# Reshaping a helical minibinder against an ABM domain-containing protein

A glycine stood out in the binding site of this ABM domain-containing protein. Set near the start of a helix and lacking a side chain, it left an opening between a leucine and an arginine. The site ran from there along the helix and across to a neighboring strand.

Target sequence: MPIVAVGGLMPHPLRLGRFIALSQDSLKQASAHPGNLHAATHLFGVRAWSLTVWQDTAAMQDYARTGAHLQAMREISKVALASRFHRYPSDVVPSFAEARAVWLRAGRAD

Starting minibinder, with 67 residues and two helices facing the target: MRLTARERRRRNYREFAEFLRPVLAYLEYLIDALERRGSGRALRLARELRRQYEIVRGVYERVRAEA

Backbone model:
Amino acid sequence: MPIVAVGGLMPHPLRLGRFIALSQDSLKQASAHPGNLHAATHLFGVRAWSLTVWQDTAAMQDYARTGAHLQAMREISKVALASRFHRYPSDVVPSFAEARAVWLRAGRAD
Amino acid sequence: MRLTARERRRRNYREFAEFLRPVLAYLEYLIDALERRGSGRALRLARELRRQYEIVRGVYERVRAEA
Repeated sequence: MPIVAVGGLMPHPLRLGRFIALSQDSLKQASAHPGNLHAATHLFGVRAWSLTVWQDTAAMQDYARTGAHLQAMREISKVALASRFHRYPSDVVPSFAEARAVWLRAGRAD
Repeated sequence: MRLTARERRRRNYREFAEFLRPVLAYLEYLIDALERRGSGRALRLARELRRQYEIVRGVYERVRAEA
């Protein structure tokens, strides 16, 4: 069952270069991963949005726990004023608007 | 939509480059506005934003070349 991972982040304006460099390295890792179905970044509102789609949970977790994405998570409090990630099953690659709506609903319950 | 692994990677890189274009354009606009303002504080902020801009531009050029 494919998994969508969607993140909403508020980049630190004076660390934007590092934020983008870490984002690019994560994109390279995701794009090279055999279980990746999609990887994209989008600006909307006050946030940068990360959208990745994976063939299954194992692929998503392998990506999330290693390499460049692990490094990005280690630095996330330095390069982002706020961040939250949500994951959910989907048999299609969603639009950014659809994924953002799911992310918003998940955050409201918290 | 049925894409090979190579085609997915190229799409992913193209989309990231397109994400970076408005970021670069906005930074260029802000830097120019601050430099025109010319106060000591404005010029200090413009210099810091220029450092960020150069990093983002480097990423953009690299991603675009690999797309």

Everything said here about structures and binding came from computed predictions, not measurements. Each step made one or two swaps in the running best and was compared with it.

## 1. Isoleucine in place of Val59

Val59, on the binder's second helix, rested against the target's Ile20, Ala21 and Gln24. Isoleucine was predicted to improve binding and was carried forward. It touched the same residues, so its extra carbon probably filled the space more snugly. Elsewhere, the binder gained contact with target Leu14 and Leu43.

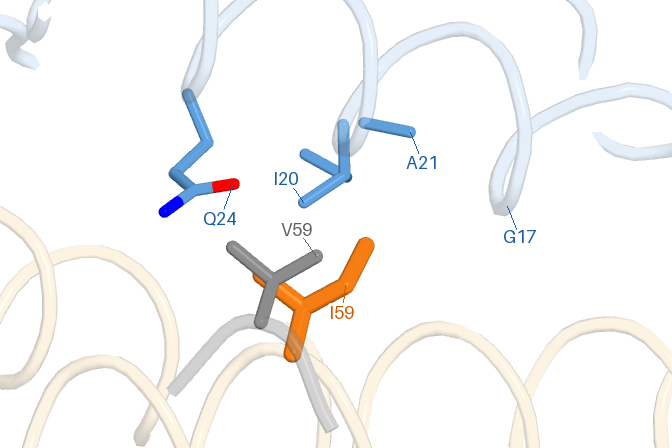
Isoleucine (orange) replaces binder Val59 (gray) beside target Gly17, Ile20, Ala21 and Gln24 (blue). In every panel, a dashed line is a polar contact in that particular model; the text follows the consensus of the predictions, so the two can differ.

## 2. Arginine in place of Ile55

One turn earlier, binder Ile55 covered the target's Gly17. This swap was predicted to impair binding, and isoleucine stayed. Arginine still reached the glycine, but a flexible, charged chain may have made a poorer cover than a compact hydrophobic one.

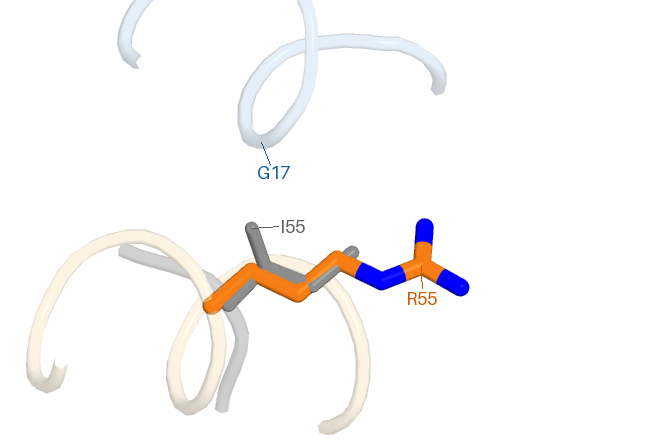
Arginine replaces binder Ile55 next to target Gly17.

## 3. Isoleucine in place of Gln52

Binder Gln52 hydrogen-bonded to the backbone of target Leu14, Leu16 and Gly17, and lay against Leu14 and Arg15. Isoleucine was predicted to impair binding severely and was dropped. The variant could not be placed reliably on the target, leaving its contacts unknown. Backbone groups at the start of a helix often need polar partners, a role that isoleucine presumably could not fill.

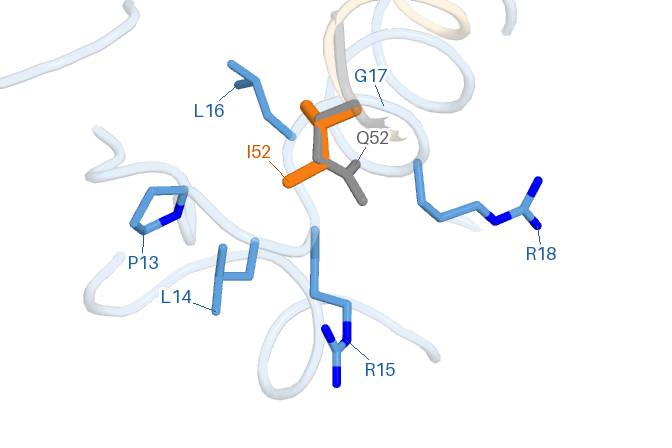
Isoleucine replaces binder Gln52 near target Pro13 through Arg18, with the variant overlaid on the earlier design's pose.

## 4. Glutamate in place of Arg62

Arg62, farther along the binder's second helix, had no lasting contact with the target. Reversing its charge was predicted to improve binding, giving a new running best. Glutamate formed a hydrogen bond to target Gln24 and a salt bridge with Lys28. An acid likely suited the neighborhood of that lysine better than another positive charge.

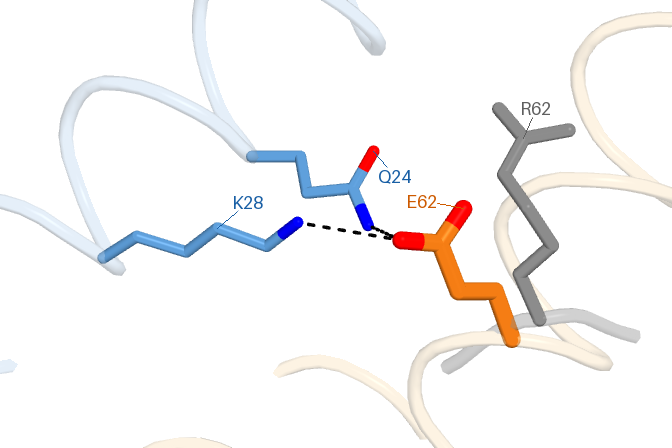
Glutamate replaces binder Arg62 near target Gln24 and Lys28.

## 5. Glutamate in place of Arg9

On the binder's first helix, Arg9 leaned on target Ser31. Here the charge reversal was predicted to impair binding greatly, so arginine remained. Glutamate still touched Ser31, and the contacts did not explain the loss.

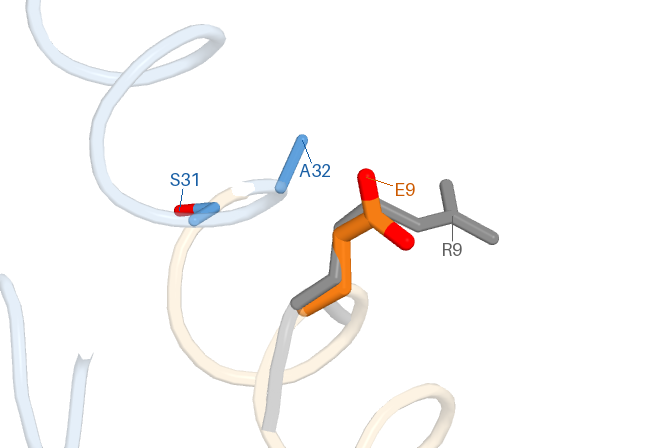
Glutamate replaces binder Arg9 beside target Ser31 and Ala32.

## 6. Glutamine in place of Phe16, lysine in place of Leu20

Binder Phe16 lay between the target's helix and strand, touching Ile20, Ser23, Gln24, Leu27 and Thr41, while binder Leu20 met target Ile20. Together the swaps were predicted to impair binding sharply, and neither was kept.

Glutamine retained contact with target Leu27 and Thr41, hydrogen-bonding to the latter, and lysine bonded to Gln24. Both lost Ile20. The new polar bonds apparently could not repay the lost hydrophobic packing, although neither swap could be blamed alone.

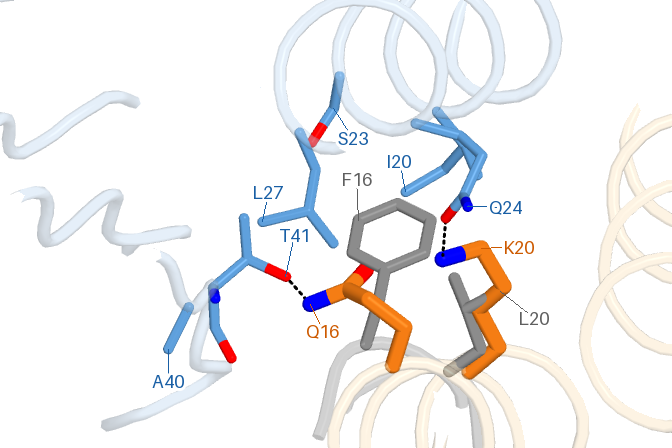
Glutamine and lysine replace binder Phe16 and Leu20 among target Ile20, Ser23, Gln24, Leu27, Ala40 and Thr41.

## 7. Tryptophan in place of Tyr13

Binder Tyr13 sat against target Leu27 and Lys28. Tryptophan was predicted to leave binding about the same and was not adopted. The larger ring also reached target Gln24, but binder Glu62 lost its salt bridge with Lys28, perhaps cancelling any gain.

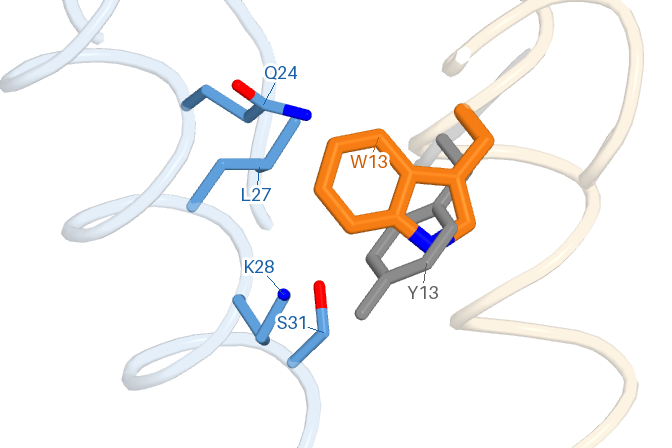
Tryptophan replaces binder Tyr13 alongside target Gln24, Leu27, Lys28 and Ser31.

## 8. Asparagine in place of Glu15, phenylalanine in place of Leu49

Binder Glu15 only grazed the target strand from His38 to Thr41, and binder Leu49 touched target Leu14. The pair was predicted to improve binding, and both swaps entered the running best.

Asparagine hydrogen-bonded to the backbone of target Ala39 and rested on Ala40, while phenylalanine spread over target Pro13 and Leu14. A short amide plausibly suited the strand, and a broad ring the loop, but their separate contributions were unknown.

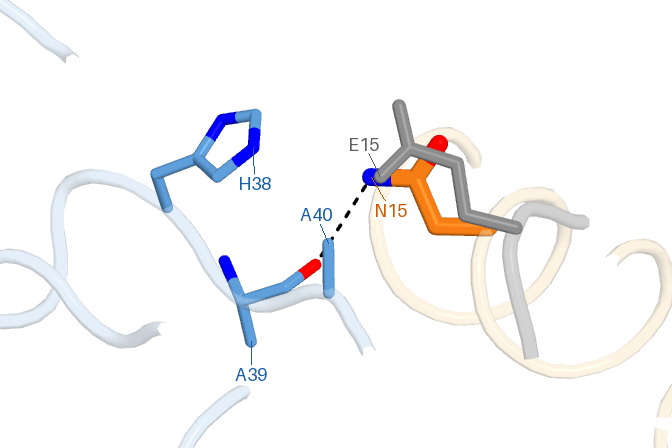
Asparagine replaces binder Glu15 beside target His38, Ala39 and Ala40.

## 9. Leucine in place of Ile59

Binder Ile59 still contacted target Ile20, Ala21 and Gln24. Predicted binding hardly changed with leucine, so isoleucine stayed. Leucine kept those neighbors and added a backbone hydrogen bond to Gln24, while binder Glu66 formed a salt bridge with target Lys28. The two isomers seemed to fill the space equally well, and the added contacts brought no evident benefit.

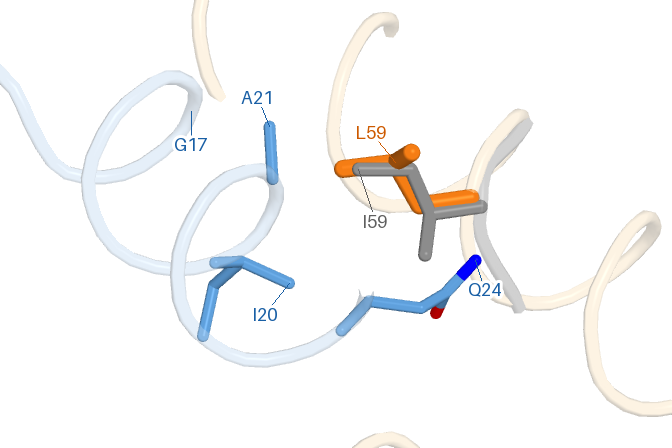
Leucine replaces binder Ile59 near target Gly17, Ile20, Ala21 and Gln24.

## 10. Leucine in place of Arg8

Binder Arg8 hydrogen-bonded to the backbone of target Asn36 and lay along Leu37. The swap was predicted to make little difference to binding and was set aside. Leucine kept the Leu37 contact without the hydrogen bond, and binder Arg11 gained a bond to target His38. The lost bond, at the interface's edge, was probably dispensable or compensated.

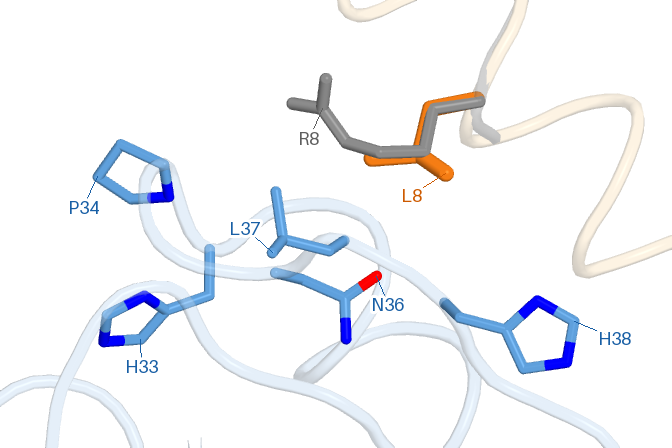
Leucine replaces binder Arg8 near target His33, Pro34, Asn36, Leu37 and His38.

## 11. Isoleucine in place of Phe19

The ring of binder Phe19 touched target Ile20, Thr41, His42, Leu43 and Ala48. Isoleucine was predicted to impair binding heavily, and the ring was retained. The smaller side chain lost Ile20 and Ala48, suggesting that it could not span the gap from helix to sheet. Binder Arg8 and Arg11 also lost their bonds to the target backbone.

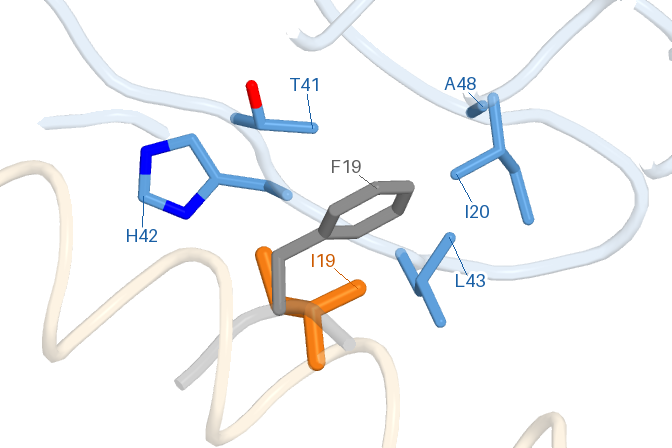
Isoleucine replaces binder Phe19 among target Ile20, Thr41, His42, Leu43 and Ala48.

## 12. Methionine in place of Ile55, glutamine in place of Val56

Binder Ile55 and Val56 rested on target Gly17 and Ile20, respectively. This combination was predicted to impair binding severely and was discarded. Methionine still met Gly17, and glutamine touched target Leu16, Gly17 and Ile20, while binder Phe49 lost target Pro13. Pressing an amide into hydrophobic surroundings may have been costly, though methionine could also have contributed.

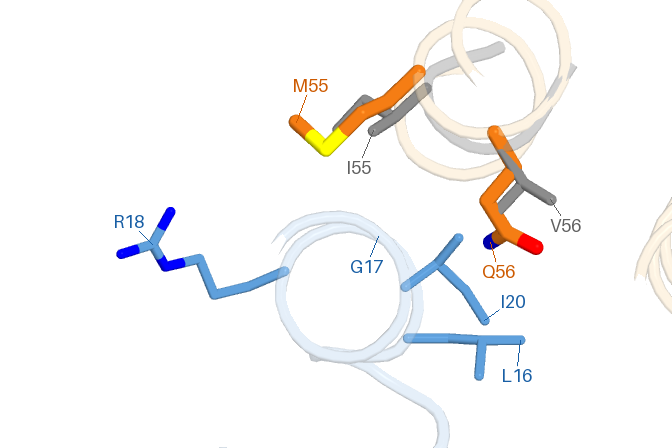
Methionine and glutamine replace binder Ile55 and Val56 by target Leu16, Gly17, Arg18 and Ile20.

## 13. Aspartate in place of Asn12

Binder Asn12 hydrogen-bonded to target Ser31, Asn36 and the backbone of Ala39. With aspartate, binding was predicted to stay roughly level, and the running best stood. Aspartate still touched Ala39 but bonded only to Ser31. Binder Arg8 and Arg11 lost their bonds to the target backbone, while binder Asn15 gained one at target Thr41, possibly offsetting some of the loss.

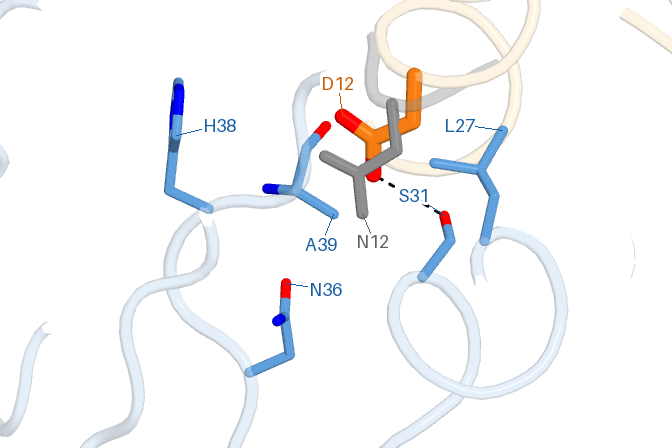
Aspartate replaces binder Asn12 near target Leu27, Ser31, Asn36, His38 and Ala39.

## 14. Aspartate in place of Phe16

Binder Phe16 linked Ile20, Ser23, Gln24 and Leu27 of the target helix with Thr41 of the strand. Aspartate was predicted to impair binding greatly and went no further. It touched Leu27 and hydrogen-bonded to Thr41 but lost the other contacts. A short, charged group probably left the groove underfilled and paid a price for shedding water.

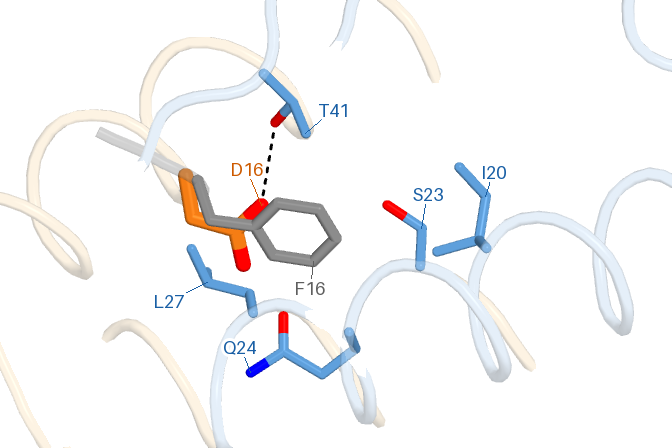
Aspartate replaces binder Phe16 among target Ile20, Ser23, Gln24, Leu27 and Thr41.

## 15. Tryptophan in place of Val23

Binder Val23 nestled against target Leu16 and Leu43. The swap was predicted to impair binding by a wide margin, so valine remained. Tryptophan kept both leucines and added target Pro11. The contacts alone did not account for the result, though the ring may have been too bulky for the space.

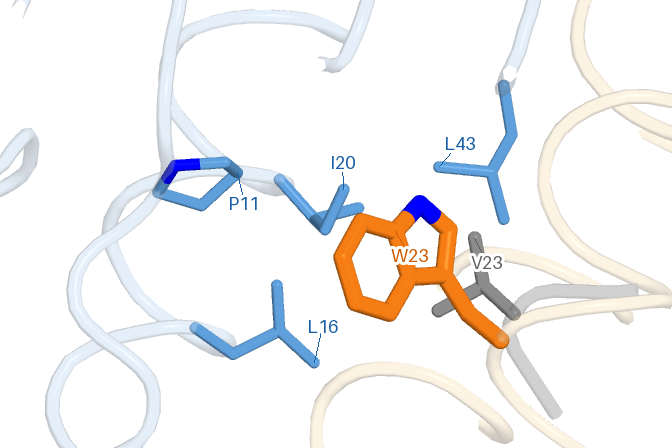
Tryptophan replaces binder Val23 near target Pro11, Leu16, Ile20 and Leu43.

## 16. Valine in place of Arg11, leucine in place of Phe16

Binder Arg11 bonded to the backbone of target Leu37 and touched His38, while binder Phe16 filled the groove between the target's helix and Thr41. These swaps were predicted to impair binding drastically, and both were dropped. No trustworthy arrangement of the complex emerged. Losing the arginine's hydrogen bond, the aromatic ring or both could have been responsible.

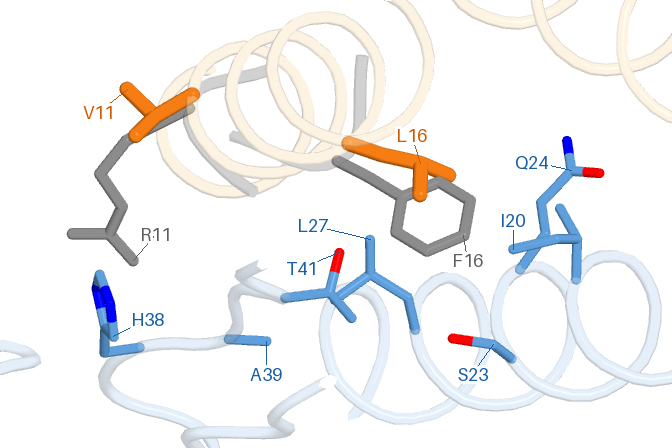
Valine and leucine replace binder Arg11 and Phe16, shown with target Ile20, Gln24, Leu27, His38, Ala39 and Thr41.

## 17. Lysine in place of Glu66

Near the binder's end, Glu66 just brushed target Lys28. Lysine was predicted to leave binding essentially unchanged and was not taken up. It brought a positive charge close to Lys28, but flexible chains at this edge could probably tolerate the repulsion.

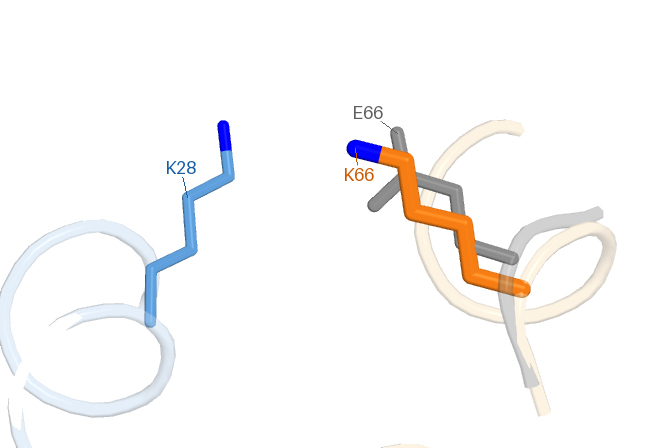
Lysine replaces binder Glu66 near target Lys28.

## The resulting design

The overall best came from step 8 and carried Asn15, Phe49, Ile59 and Glu62. Together these swaps were predicted to improve binding greatly over the start, and the interface was modelled with confidence.

Final sequence: MRLTARERRRRNYRNFAEFLRPVLAYLEYLIDALERRGSGRALRLAREFRRQYEIVRGIYEEVRAEA

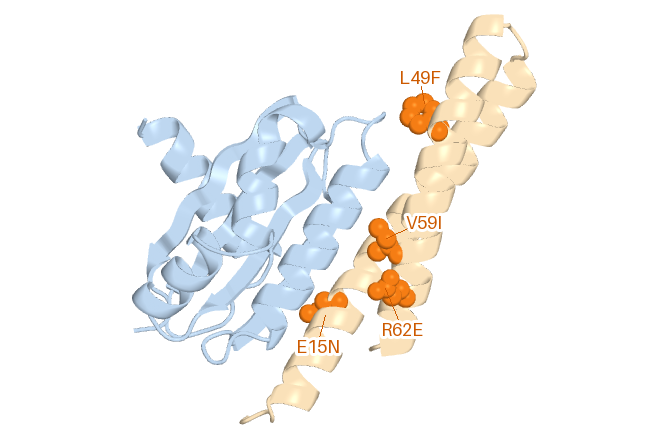
The final complex shows the target in pale blue and the binder in pale orange, with side chains changed from the start as orange spheres.

## What this target wanted

The predictions favored aromatic rings at binder positions 16 and 19, spanning the target's helix and sheet around Ile20 and Thr41. They also favored binder Gln52, whose amide met the target backbone around Gly17, and compact hydrophobic residues nearby: Val23, Ile55, Val56, and isoleucine or leucine at 59.

Around that core, they favored glutamate at binder position 62, facing target Gln24 and Lys28, and binder Asn15 and Phe49 as a pair. Binder Arg9 was preferred to glutamate for unclear reasons, whereas positions 8, 12, 13 and 66 tolerated the swaps tried.

The changes to avoid, according to the predictions, were shrinking the central rings, putting polar or charged groups on the hydrophobic patch, making position 52 hydrophobic, and placing a bulky ring at 23.